# Nanobody substitutions against a putative pre-16S rRNA nuclease

An exposed β-strand poses a mixed chemical problem for a binder. Its backbone offers hydrogen bonds with strict geometry, while the side chains around it can place charges directly beside aromatic rings. The putative pre-16S rRNA nuclease from the Microgenomates group presents such a site, bordered by helices and loops, and the binder here is a nanobody. All structures and binding outcomes below come from computer prediction, not from measurement.

Target sequence: MKVLGIDYGRAKVGLAIGVGSFAEPYDVIRYTDTNSLIEKIGEIVKVEKVEKIVIGLSENEIGEATKKFAEALHSSLSPLPFEFFDETLTSQDAQKLSREAGMSRKKARGMEDAFAASIMLQNYLDSN

Starting nanobody: QVQLQESGGGLVQPGGSLRLSCAASGFTFSEKAMYWVRQAPEKGLEWVSTIFKDEINTYYKDSVKGRFTVSRDNAKNTLYLQMNSLKPEDAAQYYCAKGKRNTTRLGGMTDEDIYRGQGTQVTVSS

A model of the two together, with the target as the first chain:
């Protein structure tokens, strides 16, 4: 199963792809309007033959922007399965994620969000 | 053991309304996302709505948006679906559902994904 992990943000999103039990950074999309973001993600889903989307939640809350993004993307890609993954269920791993994100900033700032998405997606795959 | 008991189905005319209820037990209801799914005769299971544990964040299948409202009362371990402006295509067995995994899902669900109750029948006749 090929899964697309999304670390949603206001100005950019981090993407990771999981195949089997392993997740890797994929890309960072910078955007100004949600429709163009959804189109780009839709193209990736087609090209990479993604079978499920996982959106990470870092708290017990969904911000209004994340909710609107998820609704629009789900409507565009129906019937593709969507899951929200609550990262607070892996709170011990939250400290590890912070250390790993800090280390990756030495390499290239533009890929930090993709790396964060890969850590989220790896935790999802390991929990399942 | 997860137990889900739906009620409130019945026969209504097109344009009518029904309110479904679901009593939940055997798990910590207030910590789980909940779902409504439905199944028409000779069709697969169809996702209708998702509500998060916060009682606020809700999602709907496009064809029911604006007509259906999902709600929950975490203190009473109860899930609700208010169905307004019912159409013949809404006729189905409706199921209250809980996911088997510690994730919250939108769209596409099978019995491999969820625990569900025995359902309650909604019939819309002209």
């Amino acid at each position: 199963m090929k899964v697309l992990g999304i670390d949603y943000g206001r100005a950019k999103v981090g993407l990771a792809i999981g195949v089997g039990s392993f997740a890797e950074p994929y890309d960072v999309i910078r955007y100004t309007d949600t429709n163009s973001l959804i189109e780009k993600i839709g193209e990736i889903v087609k090209v990479e033959k993604v079978e499920k989307i996982v959106i990470g939640l870092s708290e017990n809350e969904i911000g209004e922007a994340t909710k609107k993004f998820a609704e629009a993307l789900h409507s565009s890609l129906s019937p593709l399965p969507f899951e929200f993954f609550d990262e607070t269920l892996t709170s011990q791993d939250a400290q590890k994620l912070s250390r790993e994100a800090g280390m990756s900033r030495k390499k290239a700032r533009g890929m930090e969000d993709a790396f964060a998405a890969s850590i989220m997606l790896q935790n999802y795959l390991d929990s399942n | 053991q997860v137990q889900l008991q739906e009620s409130g189905g019945g026969l209504v005319q097109p344009g009518g309304s029904l309110r479904l209820s679901c009593a939940a037990s055997g798990f910590t209801f207030s910590e789980k996302a909940m779902y409504w799914v439905r199944q028409a005769p000779e069709k697969g299971l169809e996702w209708v709505s998702t509500i998060f544990k916060d009682e606020i964040n809700t999602y709907y299948k496009d064809s029911v948006k604006g007509r259906f409202t999902v709600s929950r009362d975490n203190a009473k371990n109860t899930l609700y679906l208010q169905m307004n402006s019912l159409k013949p295509e809404d006729a189905a067995q409706y199921y209250c559902a809980k996911g088997k995994r510690n994730t919250t899902r939108l769209g596409g669900m099978t019995d491999e994904d969820i625990y569900r109750g025995q359902g309650t029948q909604v019939t819309v006749s002209s």

Numbering is sequential along each chain and follows no antibody convention. In the starting complex, T104 and L106 of the binder's CDR3 loop form backbone hydrogen bonds with target F84 and F82, respectively, while binder R101 and R105 form salt bridges with target E83. CDR2 and the framework cover the neighbouring surface. Each candidate is compared with the parent sequence, meaning the best design up to that point.

1. The substitution N102Y puts a large aromatic ring in place of a CDR3 asparagine that rests against target L89. Predicted affinity falls sharply, and the parent sequence stands. The candidate has no reliable bound pose, so its contacts cannot be read, but tyrosine may be too bulky for this part of the loop.

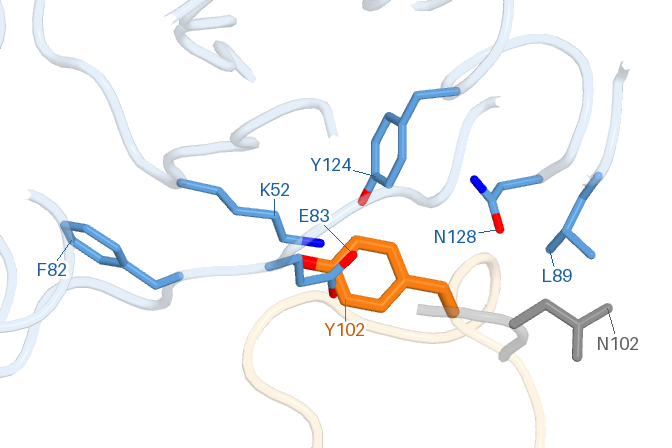
N102Y is laid onto the parent pose, with the old side chain in gray, the new one in orange and target residues, including E83, L89 and Y124, in blue. The close-ups each come from a single predicted structure, whose polar contacts are dashed; the text follows the consensus of the predictions, so the two can differ.

2. N102L offers target L89 an aliphatic partner closer in size to the asparagine that touches it. This candidate is also predicted to bind far more weakly and is set aside. It cannot be placed on the target with confidence. The polar amide may matter more than a hydrophobic match to its neighbour.

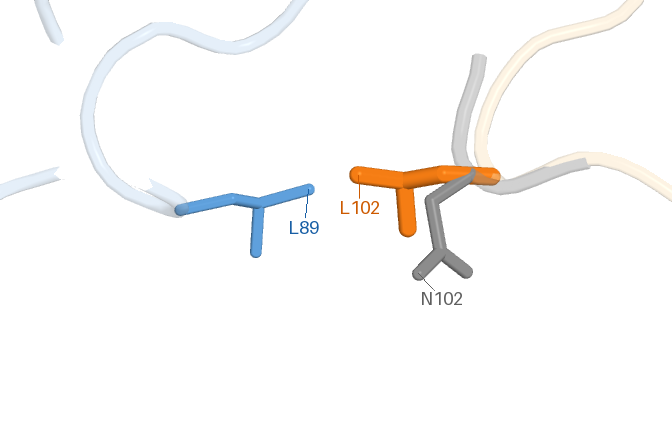
N102L is overlaid on the parent pose beside target L89.

3. R101L replaces a CDR3 arginine that forms a salt bridge with target E83 and hydrogen bonds with Y124 and N128, while lying near the like charge of K52. The substitution is expected to reduce affinity greatly, so arginine stays. No dependable complex emerges. Losing those polar interactions probably costs more than any relief from repulsion returns.

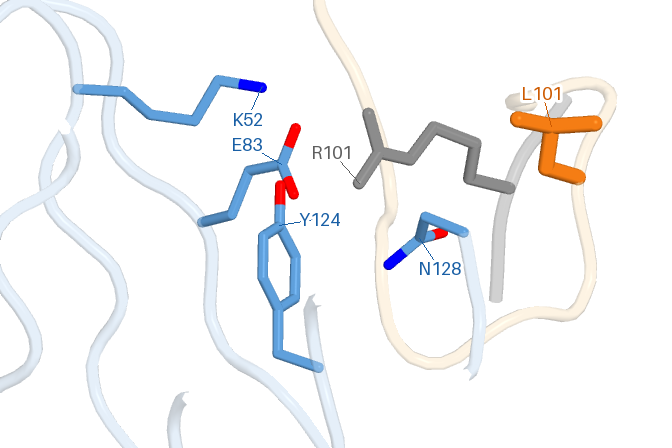
R101L is superimposed on the parent pose among target K52, E83, Y124 and N128.

4. G107K adds a long, positive side chain at a CDR3 glycine that only grazes target H74. Predicted affinity falls steeply, and glycine is retained. The binding geometry becomes uncertain. Glycine needs little room and allows unusual backbone angles, and either property could be important here.

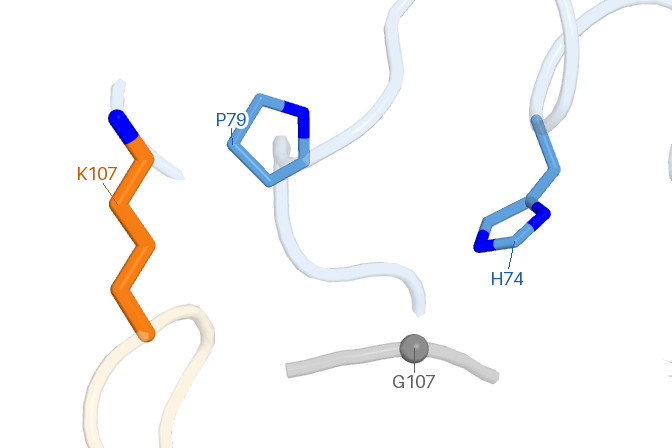
G107K is laid onto the parent pose near target H74 and P79.

5. T103V exchanges a hydroxyl for a methyl group in CDR3. The threonine hydrogen bonds to target E83 and lies against E83, F85 and Y124. Predicted affinity rises, and this candidate becomes the parent sequence. Valine keeps the packing with E83 and Y124, although the hydrogen bond and the F85 contact are gone. A nonpolar branch probably suits the tyrosine ring and the glutamate's methylene groups, and it avoids the cost of stripping water from a hydroxyl.

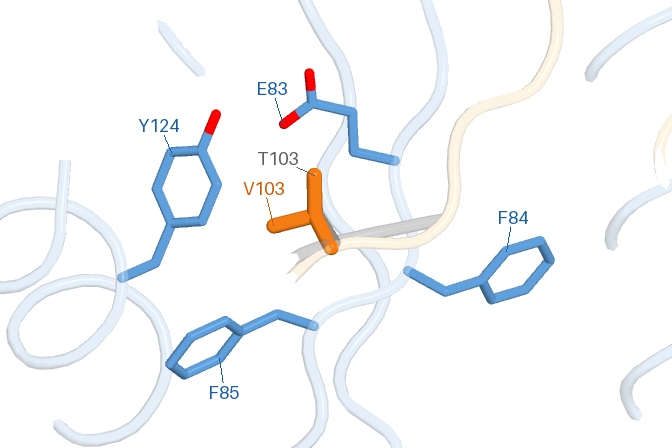
T103V is shown with target E83, F84, F85 and Y124.

6. With V103 in place, N102G removes a side chain that now only brushes target F85 and L89. The candidate is predicted to bind much more weakly and is dropped. It yields no trustworthy pose. Excess bulk cannot be the whole explanation at this position, and the asparagine may instead help to hold CDR3 in shape.

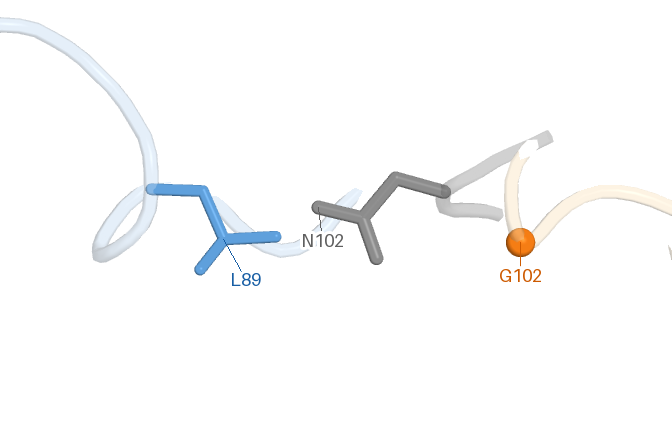
N102G is overlaid on the parent pose next to target L89.

7. V103W introduces the largest aromatic side chain where valine sits against target E83 and Y124. A large fall in predicted affinity follows, so valine remains. The nanobody no longer has a well-defined placement, which suggests that the indole ring does not fit so close to the paired backbones.

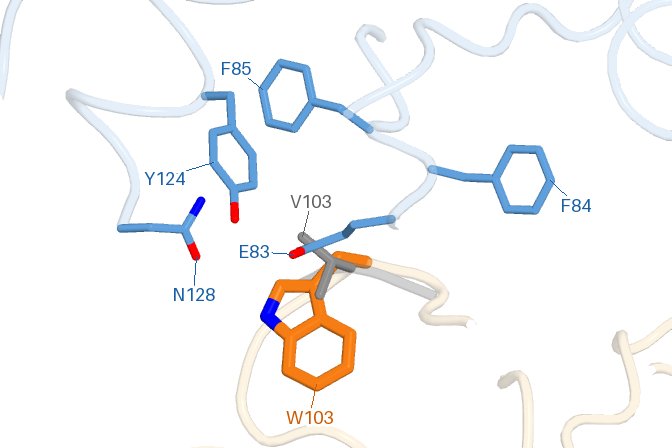
V103W appears with target E83, F84, F85, Y124 and N128.

8. N57I makes a CDR2 position hydrophobic where asparagine contacts target I62. Predicted affinity is about the same, and the parent sequence is kept. Isoleucine leans on target K67 instead, while binder Y59 gains a hydrogen bond to the K67 backbone and binder K65 gains a salt bridge with target E71. These rearrangements bring no evident net benefit.

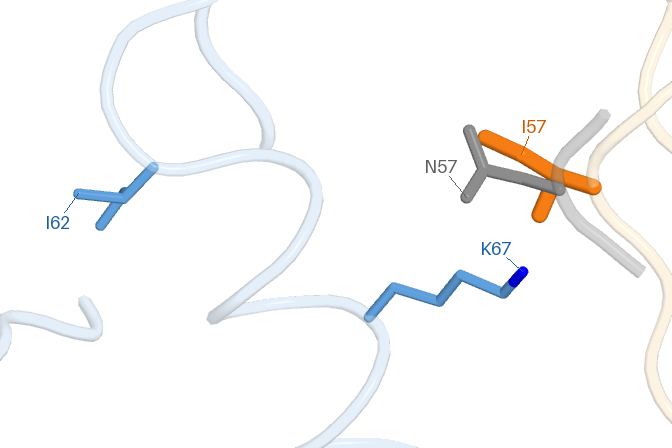
N57I is shown near target I62 and K67.

9. G107Y places an aromatic ring at the glycine that lightly touches target H74. This substitution is expected to reduce affinity severely and is not adopted. Tyrosine can stack with histidine in principle, but no credible pose supports that here. As with lysine, the added side chain may crowd the interface or distort the loop.

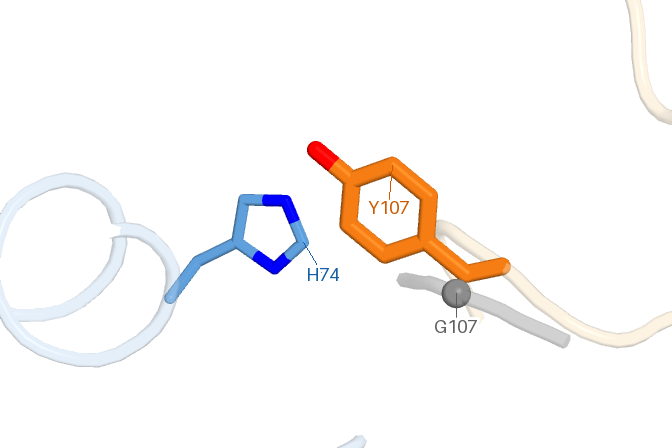
G107Y is drawn beside target H74.

10. N102L is now made in the parent sequence carrying V103, where the asparagine has only marginal contact with target F85 and L89. Predicted affinity again falls sharply, and asparagine stays. The complex is once more poorly defined, so valine at the adjacent position does not appear to make leucine any more acceptable.

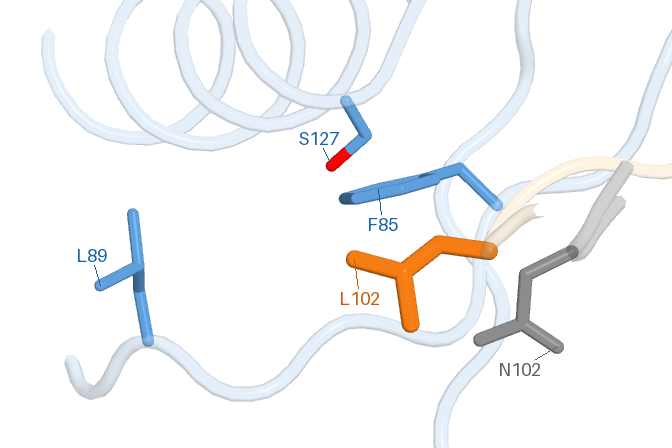
N102L appears with target F85, L89 and S127.

11. G108P puts a rigid ring in place of a CDR3 glycine that has no persistent contact with the target. The candidate is predicted to bind far more tightly and becomes the parent sequence, carrying T103V/G108P. The proline nestles against P79 and P81 in a target loop. Elsewhere, binder K65 gains a salt bridge with target E71, and binder R101 loses its hydrogen bond to target N128. The likely benefit is new nonpolar contact, perhaps combined with a stiffer loop that gives up less freedom on binding.

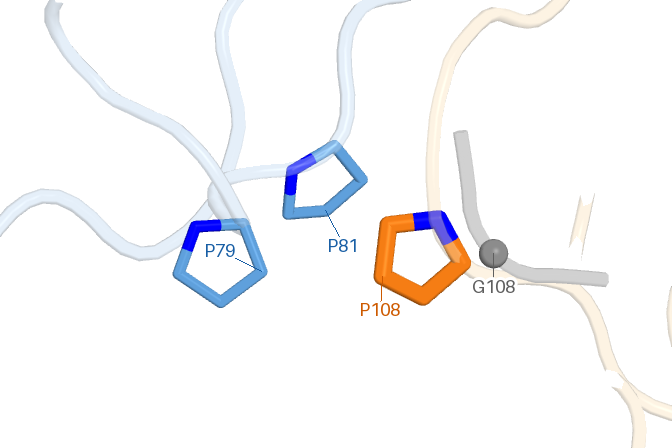
G108P is shown with target P79 and P81.

12. T104V removes the hydroxyl from a CDR3 threonine that both lies against target F84 and hydrogen bonds with it, backbone to backbone. Predicted affinity is essentially unchanged, so threonine is kept. Valine preserves the bond and the packing. The interaction seems to rest on the main chain and on a branched shape that both residues supply.

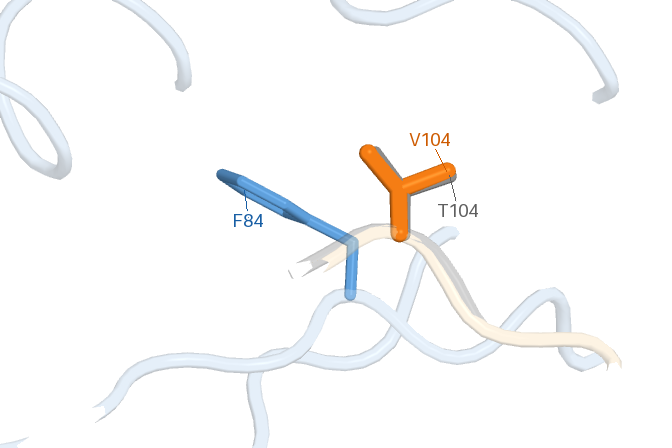
T104V is drawn next to target F84.

13. N102D converts an amide into a carboxylate of nearly the same shape. In the current parent sequence, the asparagine just skims target N128. The candidate is predicted to bind about as tightly and is not carried forward. Aspartate lightly touches target L89, binder R101 regains its hydrogen bond to target N128, and binder K65 loses its salt bridge. Set against tyrosine, leucine and glycine, this result suggests a need for a short polar side chain, of the kind that often stabilizes turns.

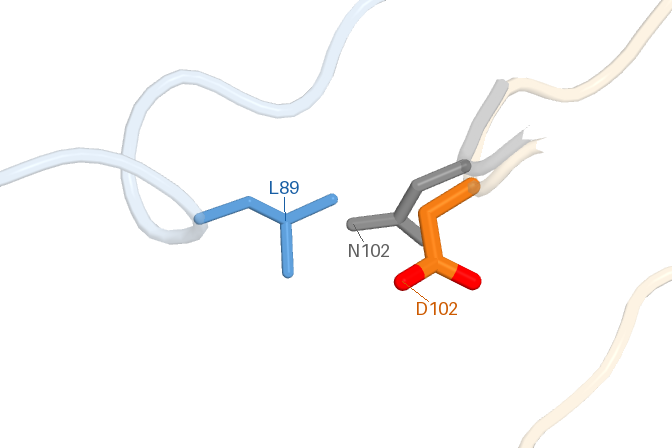
N102D is shown beside target L89.

14. R105V shortens and neutralizes a CDR3 arginine that lies along target E83 and forms a salt bridge with it, close to the positive K52. Predicted affinity falls markedly, and the parent sequence stands. Valine still touches E83 but cannot pair with its charge. Binder D62, K65 and P108 lose their respective contacts with target S75, E71 and P79, although R101 recovers its hydrogen bond to target N128. The arginine's salt bridge may help to seat the wider interface.

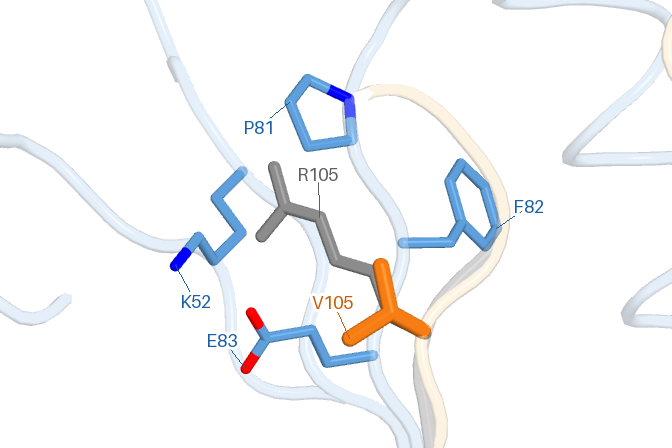
R105V appears with target K52, P81, F82 and E83.

15. R105K keeps the positive charge that pairs with target E83 but carries it on an amine. The candidate is predicted to bind more weakly, though the loss is smaller than with valine, and arginine is retained. Lysine preserves the salt bridge and avoids the close approach to target K52, and binder R101 regains its bond to target N128. However, binder P108 parts from target P81, and binder K65 from target E71. Charge appears to do only part of the work, with arginine's reach and flat guanidinium group probably doing the rest.

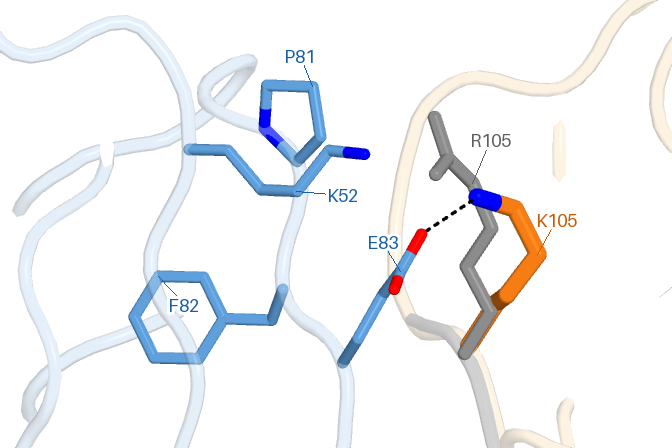
R105K is shown among target K52, P81, F82 and E83.

16. V103A trims to a methyl group the valine that meets target E83 and Y124. The substitution is expected to reduce affinity substantially, so valine stays. Alanine still contacts both residues, and binder F52 picks up target L57. Binder T104 and P108, however, lose their packing with target F84 and P81, respectively, and the K65 salt bridge disappears. Alanine probably underfills a space that tryptophan overfills.

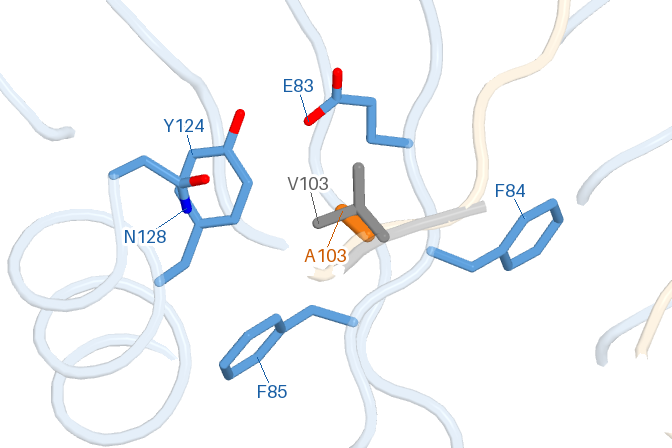
V103A is drawn with target E83, F84, F85, Y124 and N128.

17. G107P constrains the glycine that makes glancing contact with target H74, directly before binder P108. Predicted affinity falls steeply, and the candidate is discarded. No convincing bound arrangement is found. Since lysine, tyrosine and proline all fare alike, this position probably needs the small size or backbone freedom of glycine, even though its neighbour benefits from proline.

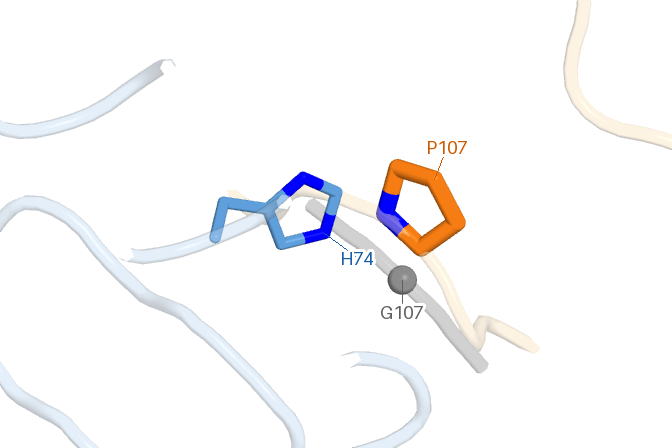
G107P appears next to target H74.

18. T58A shortens a CDR2 threonine that scarcely reaches target K67. Predicted affinity holds roughly steady, and the parent sequence is unchanged. Alanine makes similarly faint contact, while binder Y59 gains a hydrogen bond to the backbone of K67 and loses its packing with target F84. The threonine side chain seems to contribute little.

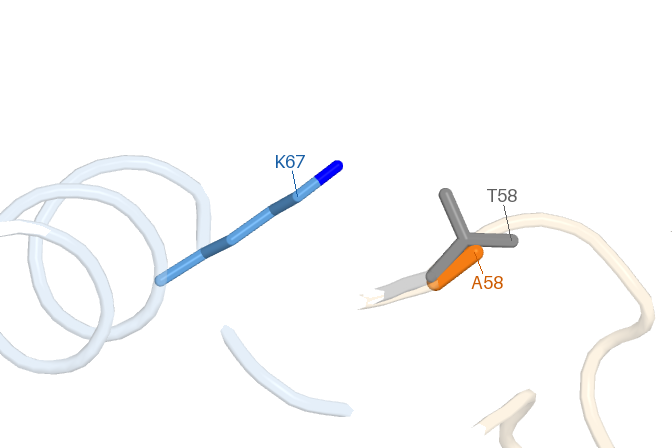
T58A is shown near target K67.

The best design overall is candidate 11, T103V/G108P. It is predicted to bind far more tightly than the starting nanobody, and its interface is modelled with moderate confidence.

Final nanobody: QVQLQESGGGLVQPGGSLRLSCAASGFTFSEKAMYWVRQAPEKGLEWVSTIFKDEINTYYKDSVKGRFTVSRDNAKNTLYLQMNSLKPEDAAQYYCAKGKRNVTRLGPMTDEDIYRGQGTQVTVSS

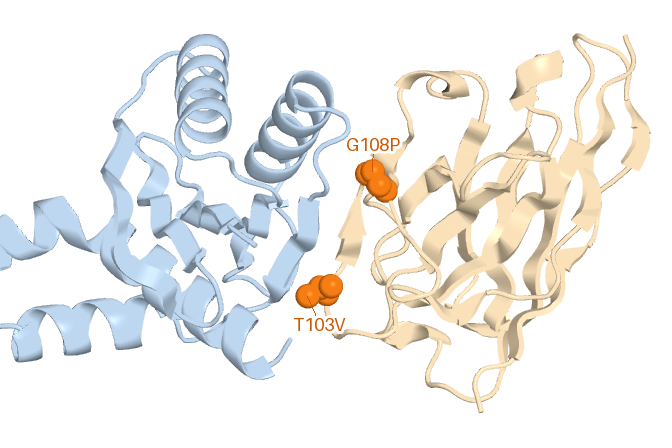
The whole final complex is shown with the target in pale blue, the binder in pale orange and the side chains of T103V/G108P as orange spheres.

For this target, the predictions favor a CDR3 that pairs with the exposed strand, using the backbones of binder residues 104 and 106 against target F84 and F82. Threonine and valine serve about equally at 104, and L106 lies against target H74, F82 and F84. Position 103 does best with a compact, branched, nonpolar side chain against target E83 and Y124, and position 108 with proline against target P79 and P81. Arginines at 101 and 105 complement target E83. A short polar residue at 102, asparagine or aspartate, and glycine at 107 appear to support the loop despite making little contact themselves.

Beyond CDR3, binder W47, F52 and Y59 supply aromatic packing, while D62 and K65 make polar contacts with target S75 and E71, although no candidate tests these positions directly. The substitutions at 57 and 58 make little difference. The predictions argue against replacing either arginine, making residue 103 much larger or smaller, putting a hydrophobic residue or glycine at 102, or giving up the glycine at 107.